# An antibody Fv against a Bacillaceae helix-turn-helix regulator

The starting design is an antibody Fv that sits across the helices and N-terminal loop of a helix-turn-helix transcriptional regulator from Bacillaceae. All structures here are predictions, and effects on binding are computed from them rather than measured.

Target: MQEIEFQLRGKVIRLARLMKNCRPRDFAKMASVDADYLSKIEREVRSMSRLNEIRLLRALRELGVTDAQLAALQIIVEHDEGKFDE

Starting design: VH: QVQLQQSGPRLVRPSQTLSLTCAISGDSINSDDAFWSWIRQSPSRGLEWLGRTFFSDDQYNDYAVSVKSRITVNPDTSRNQFTLQLNSVTPEDTALYYCARELIRLTTFFSTYLDYWGQGTLVTVSS VL: QSALTQPASVSGSPGQSITISCTGTSSDIGGSNAVNWYQQHPDKAPKVLLYEVSKRASGVSSRFSGSKSGNTASLTISGLQAEDQADYHCSSDYGFRVNVFGGGTKLTVL

Modelled complex:
């Protein structure tokens, strides 16, 4: 069975932030990104630069989000969108 | 095909600045897929990751807490190389210094690993 | 001191399997999939064997495998060969800001 690898999704970032009960404004400050930009990323209406992806993942790590938790959230998002039909 | 060639002095006196250079061939210092890192190795501490730089549209650096107050890593895009400066050295900074490419993996999570290493430079800090 | 604990030495005979452990905390190995293994022969730079716990780098034999459970990662070498005699180093991400290494394990092939 081939390994399943996912690209980081804005929906996953939002769910991870909400799981840690963190307000968008506070999270944007932790990640050193603009709050309006964060809103667009989480809604997936703007793409992330490589550097901003790193900033957001670091902020999630500072909130205590583990890699296992991110992977689990990614699977939930993909399943909710019907990408696992088997 | 990526090669990292190190240069710099091998003897530095205490309290002075250790400076090393790493020249890159087969890749670019401003790659979006890599950090450029310094690691050292000594018998007493083994391998010790010191810091890294990422340079794309802006510079982004990380440093180990143990050296954060004394270390600077800078890219030089015109020469396709990066440098280590470690200030106020003591004999405890005597080590074999390596530069390395720290390849970035962005999937569901962020991870890196050191896939190409320089040849190593033994730096002695002594009076 | 390194943040990750490895045994100082391990030995095995040709054809045997051996396992090298690397123990950290929930702040590194326990919380991160950025766990790597490097092989280092005498007078040479380290060479990556495994990344992301269990993925083999290009050209690395399937005799090398990796896993983790809780705060401990493991490197297993099956079908031990003379050229496997080397130092082995584990590393892990810590807070996405730094990397930490284990103290290293010297493997002797008897």
């Amino acid at each position: 069975m081939q390994e399943i690898e996912f690209q980081l999704r804005g929906k996953v970032i939002r769910l991870a932030r909400l799981m840690k009960n963190c307000r968008p404004r506070d999270f944007a400050k932790m990640a050193s990104v603009d709050a309006d930009y964060l809103s667009k990323i989480e809604r997936e209406v703007r793409s992330m630069s490589r550097l901003n992806e790193i900033r957001l993942l670091r902020a999630l790590r500072e909130l205590g989000v583990t890699d296992a938790q991110l992977a689990a959230l990614q699977i939930i998002v993909e399943h909710d969108e019907g990408k696992f039909d088997e | 095909q990526v090669q990292l060639q190190q240069s710099g002095p091998r003897l530095v006196r205490p309290s002075q600045t250790l400076s090393l250079t790493c020249a890159i061939s087969g890749d670019s210092i401003n790659s979006d897929d890599a950090f450029w890192s310094w690691i050292r190795q000594s018998p007493s501490r083994g391998l010790e990751w010191l810091g890294r730089t990422f340079f794309s549209d802006d510079q982004y650096n990380d440093y180990a807490v143990s050296v954060k107050s004394r270390i600077t890593v800078n890219p030089d895009t015109s020469r396709n190389q990066f440098t280590l400066q470690l200030n106020s050295v003591t004999p405890e900074d005597t080590a074999l210094y390596y530069c390395a490419r720290e390849l970035i993996r962005l999937t569901t999570f962020f991870s890196t690993y050191l896939d190409y290493w320089g040849q190593g430079t033994l730096v002695t800090v002594s009076s | 001191q390194s943040a990750l604990t490895q045994p100082a030495s391990v030995s095995g005979s040709p054809g045997q399997s051996i396992t090298i452990s690397c123990t950290g905390t929930s702040s590194d190995i326990g919380g991160s999939n950025a766990v790597n293994w490097y092989q280092q022969h005498p007078d040479k730079a380290p060479k990556v064997l495994l990344y992301e716990v269990s993925k083999r780098a290009s050209g690395v034999s399937s005799r090398f495998s990796g896993s983790k459970s809780g705060n401990t990662a493991s490197l297993t070498i099956s079908g031990l060969q003379a050229e496997d005699q080397a130092d082995y180093h584990c590393s892990s991400d810590y807070g996405f800001r730094v990397n930490v290494f284990g103290g290293g394990t010297k493997l002797t092939v008897l």

Numbering is sequential along each chain. Binder residues are marked VH or VL, and unmarked residues are the target's.

VH Phe35, VH Phe54 and VH Tyr60 cover a helical patch around Leu51 and Ile54, flanked by salt bridges from VH Asp33 to Arg50 and VH Asp62 to Arg58. In CDR-H3, VH Thr107 and VH Thr108 pair backbones with Leu8 and Phe6. CDR-L1 meets Asp67, and CDR-L3 lies against Arg58, Arg61 and Glu62.

## 1. VL Gly95Arg

VL Gly95Arg leaves predicted affinity about the same and is not kept. The glycine only grazes Arg61, and the arginine finds no lasting partner. A salt bridge appears between VL Asp93 and Arg61, without evident benefit.

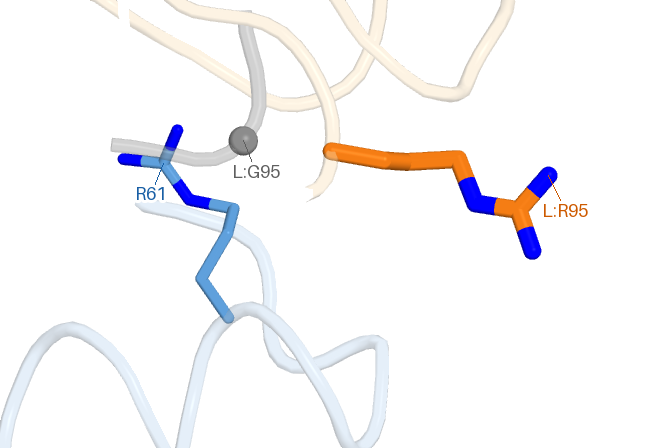
VL Gly95Arg, with the old residue in gray, the new in orange and target Arg61 in blue. Only one of the repeated predictions is pictured each time, with dashes for its possible hydrogen bonds; the text goes by what most predictions agree on, which may be fewer bonds.

## 2. VH Tyr60Gln

VH Tyr60Gln is predicted to be harmless, but is not retained. Glutamine still touches Leu51 while giving up the ring's packing on Ile54 and Arg58 and its hydrogen bond to Arg58. New contact between VH Asp58 and Leu51 may partly compensate.

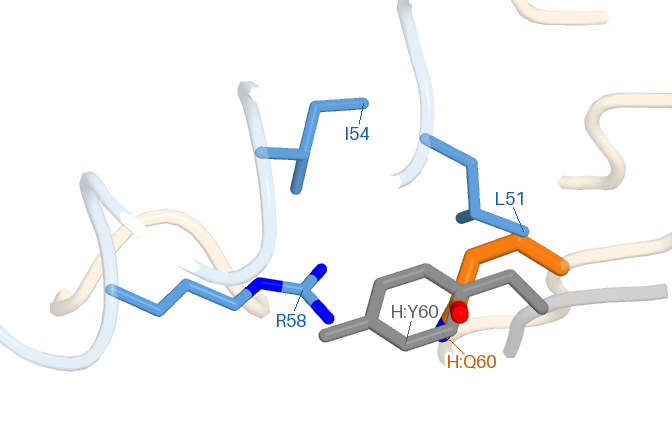
VH Tyr60Gln beside target Leu51, Ile54 and Arg58.

## 3. VH Phe54Met + VH Leu106Lys + VL Lys55His

These substitutions make little difference to predicted binding and are set aside. VH Met54 trades Arg50 and Leu51 for Ile54. VH Lys106 exchanges packing on Arg50 and Glu53 for a salt bridge to Glu3, while VL His55 hydrogen-bonds to Glu3 in place of salt bridges to Glu3 and Glu5. The exchanges plausibly cancel.

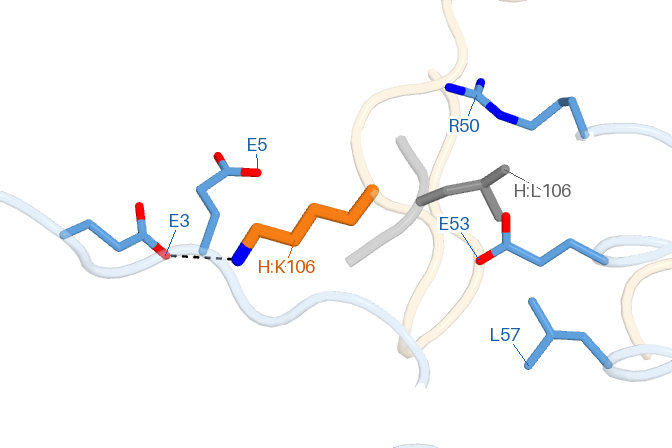
VH Leu106Lys among target Glu3, Glu5, Arg50, Glu53 and Leu57.

## 4. VH Asp32Glu

VH Asp32Glu is predicted to be neutral, so the starting design stands. Either acid hydrogen-bonds to Arg50 through its backbone, which may be why side-chain length matters little.

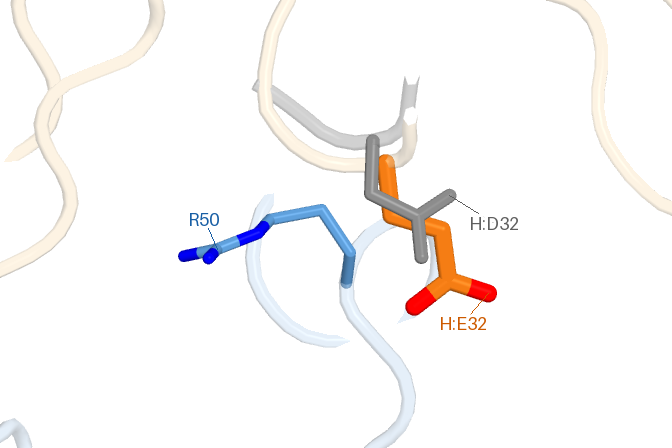
VH Asp32Glu next to target Arg50.

## 5. VH Phe35Trp + VL Asp93Met + VL Gly95Ser

This combination is predicted to impair binding and is dropped. VH Phe35 originally rests on Ile54, and both VL positions brush Arg61. The variant cannot be placed reliably, so its contacts offer no explanation.

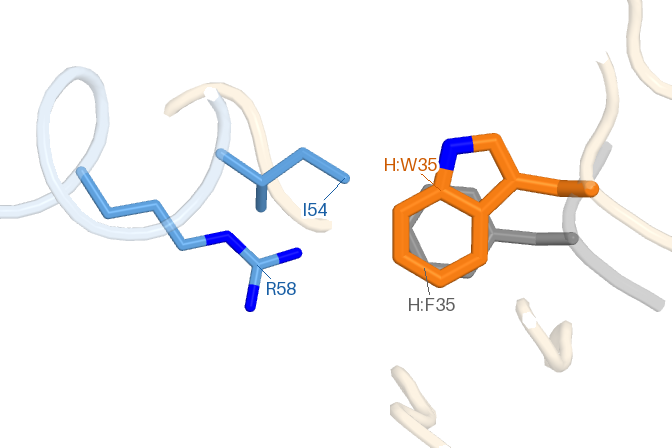
VH Phe35Trp near target Ile54 and Arg58.

## 6. VH Phe110Leu

VH Phe110Leu is predicted to improve binding and gives the best design so far. Leucine keeps the ring's contact with Ile54 but not Leu57, and VL Asp93 forms a salt bridge with Arg61. That bridge also appears in design 1 without benefit, so an easier fit for the smaller side chain may contribute.

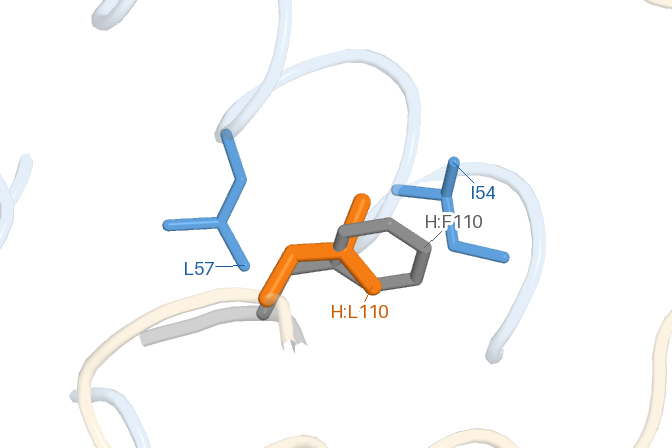
VH Phe110Leu with target Ile54 and Leu57.

## 7. VH Phe54Leu + VL Ser32Arg + VL Asn33Gly

Predicted affinity falls sharply against design 6, in which VH Phe54 covers Arg50 and Leu51, VL Ser32 skims Arg61 and Asp67, and VL Asn33 holds Asp67. Glycine could loosen CDR-L1, but without a dependable model of the new complex the cause stays open.

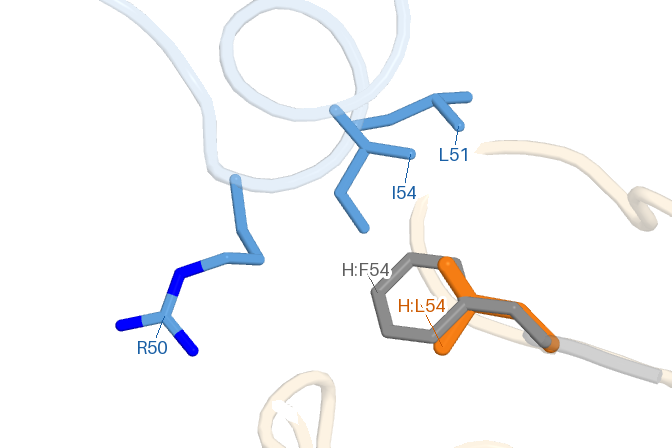
VH Phe54Leu, overlaid on the earlier design's pose, by target Arg50, Leu51 and Ile54.

## 8. VH Thr108Ser + VH Phe109Tyr + VH Leu110Arg

These CDR-H3 substitutions bring a predicted loss and are discarded. VH Ser108 bonds to the Ile4 backbone instead of Phe6, VH Tyr109 retains little contact with Asp67, and VH Arg110 leaves Ile54 for Leu57 and Leu70. The VH Arg105 salt bridge to Glu5 and the VH Thr107 bond to Leu8 also go. The loop seems to slip out of register, with a charge now against nonpolar surface.

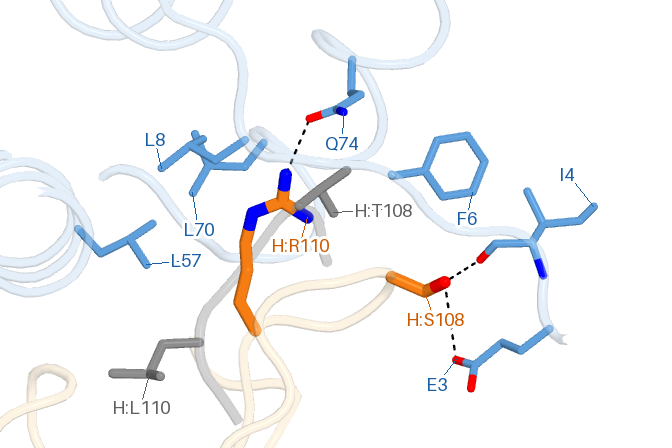
VH Thr108Ser + VH Leu110Arg, with the old binder overlaid on the new pose, near target Ile4, Phe6, Leu8, Leu57 and Leu70.

## 9. VH Tyr60Asn + VL Gly31Tyr + VL Ser32Glu

This set is predicted to be harmful relative to design 6. There, VH Tyr60 contacts Leu51 and Arg58, and VL Gly31 pairs backbones with Asp67, with VL Ser32 alongside. Bulk and negative charge may sit poorly beside Asp67, though the new placement is too uncertain to tell.

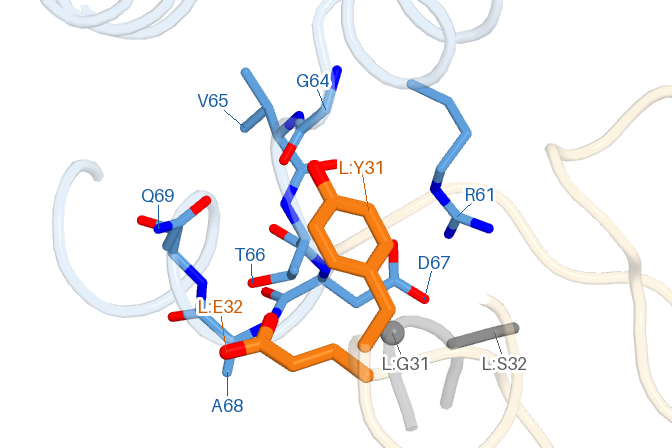
VL Gly31Tyr + VL Ser32Glu, overlaid on the earlier design's pose, near target Arg61, Thr66 and Asp67.

## 10. VH Phe35Tyr

VH Phe35Tyr lowers predicted affinity, so phenylalanine stays. Its packing against Ile54 dwindles to glancing contact with Ile54 and Arg58. Only a hydroxyl is added, suggesting little tolerance here for extra size or polarity.

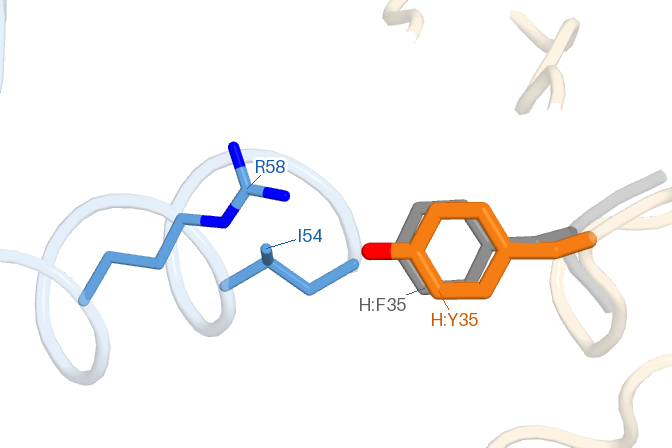
VH Phe35Tyr beside target Ile54 and Arg58.

## 11. VH Thr108Val + VL Ser32Thr + VL Phe96Lys

Together these give a large predicted gain and become the best design so far. VH Val108 replaces a hydroxyl with a methyl and touches Leu70 as well as Gln74, though its backbone bond to Phe6 is absent. VL Thr32 turns a marginal contact with Asp67 into a hydrogen bond. VL Lys96 lies against Glu62, whereas the phenylalanine engaged Arg58 and Arg61.

Elsewhere, VH Asp58 gains a salt bridge to Arg55, VH Tyr60 shifts from Arg58 to Arg55, and VH Asp62 loses Arg58. Valine plausibly suits the nonpolar surface at Leu70, but no single substitution can be credited.

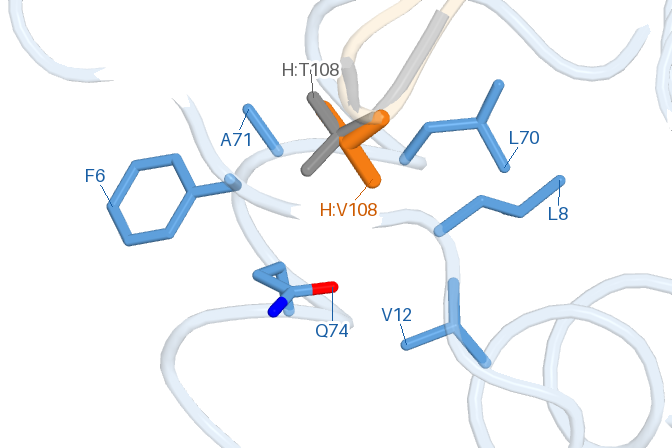
VH Thr108Val among target Phe6, Leu8, Val12, Leu70, Ala71 and Gln74.

## 12. VL Asp93Leu + VL Gly95Arg + VL Arg97Ser

Against design 11, these substitutions are predicted to impair binding. VL Leu93 touches Arg61 but forfeits the salt bridge, and VL Arg95 loses the glycine's backbone bond to Arg58 without finding another partner. VL Ser97, replacing an unengaged arginine, contacts Arg58 and hydrogen-bonds to Arg61, apparently too little to compensate.

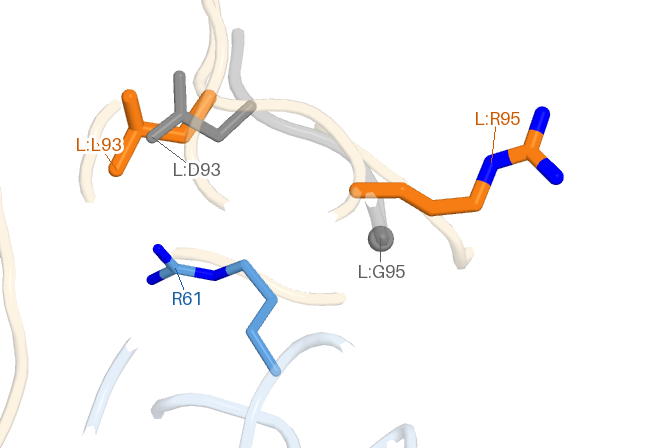
VL Asp93Leu + VL Gly95Arg around target Arg61.

## 13. VH Val108Ala + VH Leu110Trp + VL Asp93Tyr

The result is a large predicted loss, and design 11 stands. The substitutions shrink VH Val108 beside Leu70 and Gln74, enlarge VH Leu110 against Leu57 and Arg58, and remove the acid paired with Arg61. Any could matter, and no trustworthy complex emerges to distinguish them.

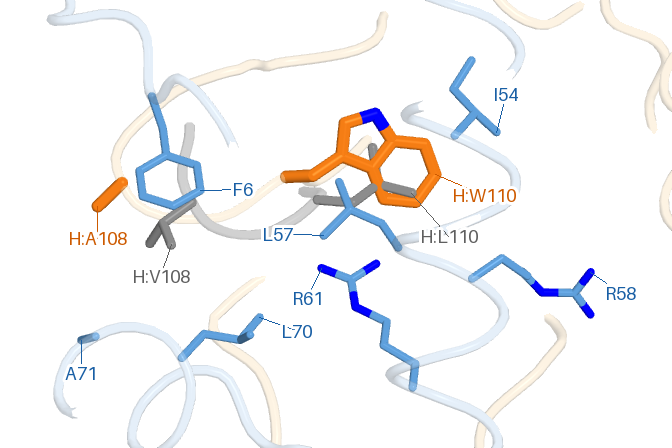
VH Val108Ala + VH Leu110Trp near target Phe6, Leu57, Arg58, Arg61 and Leu70.

## 14. VH Phe55Tyr + VH Asp58Glu + VL Asp93Leu

Predicted affinity falls steeply with this set, which is not kept. Neither ring at VH position 55 engages the target steadily, and VH Glu58 preserves the salt bridge to Arg55. VL Leu93, however, scarcely reaches Arg61, and VL Gly95 and VH Leu110 lose contacts with Arg58. The missing aspartate, shared with design 12, is the likeliest cause, though it is not isolated.

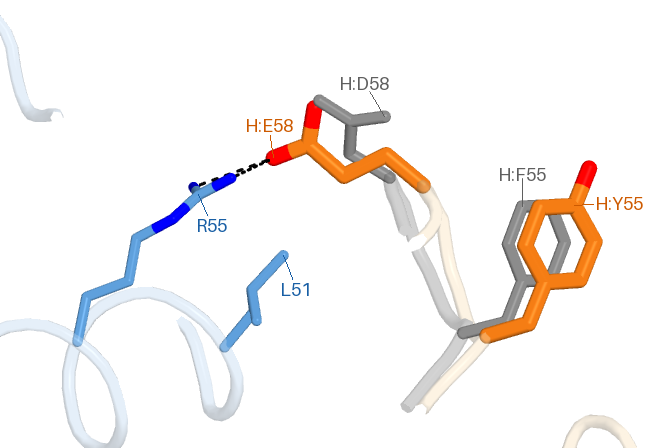
VH Phe55Tyr + VH Asp58Glu with target Leu51 and Arg55.

## 15. VH Tyr60Phe + VL Asp93Thr + VL Gly95Tyr

This combination is predicted to be very harmful compared with design 11. There, VH Tyr60 covers Leu51, Ile54 and Arg55, VL Asp93 pairs with Arg61, and the VL Gly95 backbone bonds to Arg58. Losing the acid is again suspect, but the new contacts cannot be read with confidence.

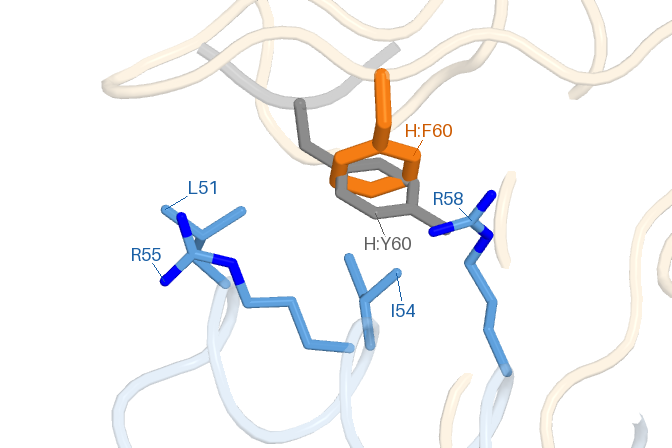
VH Tyr60Phe beside target Leu51, Ile54, Arg55 and Arg58.

## 16. VL Tyr94Asp + VL Gly95Arg + VL Val98Tyr

Predicted affinity rises over design 11, and all three substitutions are kept. VL Asp94 replaces an unengaged tyrosine and just reaches Arg58 and Arg61. VL Arg95 keeps the backbone bond to Arg58, lies along Glu62 and Gly64, and hydrogen-bonds to the Glu62 backbone, while VL Lys96 loses its packing there. VL Tyr98 rests on Arg58, which valine only brushed. The same arginine finds no partner in designs 1 and 12, so its fit probably depends on its neighbours.

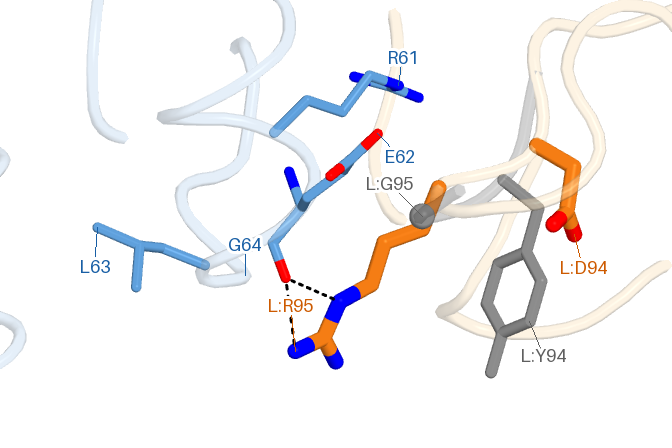
VL Tyr94Asp + VL Gly95Arg by target Arg61, Glu62, Leu63 and Gly64.

## What this target wants from a binder

Design 16 is the best overall, with a confidently modelled interface and a large predicted gain over the start. It carries VH Thr108Val + Phe110Leu and VL Ser32Thr + Tyr94Asp + Gly95Arg + Phe96Lys + Val98Tyr.

Final design: VH: QVQLQQSGPRLVRPSQTLSLTCAISGDSINSDDAFWSWIRQSPSRGLEWLGRTFFSDDQYNDYAVSVKSRITVNPDTSRNQFTLQLNSVTPEDTALYYCARELIRLTVFLSTYLDYWGQGTLVTVSS VL: QSALTQPASVSGSPGQSITISCTGTSSDIGGTNAVNWYQQHPDKAPKVLLYEVSKRASGVSSRFSGSKSGNTASLTISGLQAEDQADYHCSSDDRKRYNVFGGGTKLTVL

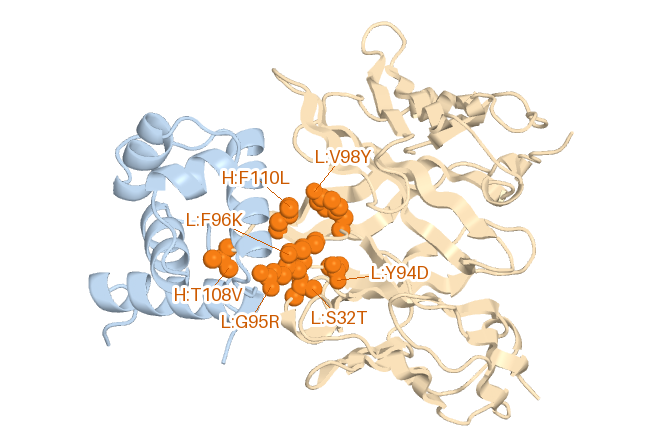
The final complex, with the target pale blue, the binder pale orange and side chains that differ from the start as orange spheres.

The predictions favor hydrophobic cover over Leu51, Ile54 and Leu57, supplied by VH Phe35, VH Phe54, VH Leu106 and VH Leu110, with VH Asp33 pairing with Arg50 at the edge. VH Tyr60 joins this patch but tolerates glutamine. They also favor a CDR-H3 backbone aligned with Phe6 and Leu8, a compact VH Val108 against Leu70, and small CDR-L1 residues hydrogen-bonding to Asp67.

Around Arg58 and Arg61, the favored arrangement is an acid at VL position 93, accompanied by VL Tyr98 against Arg58 and VL Arg95 reaching Glu62. Every design replacing VL Asp93 is a predicted loss, although each has other substitutions too. The predictions likewise argue against enlarging VH Phe35 and, less certainly, against tryptophan or arginine at VH position 110.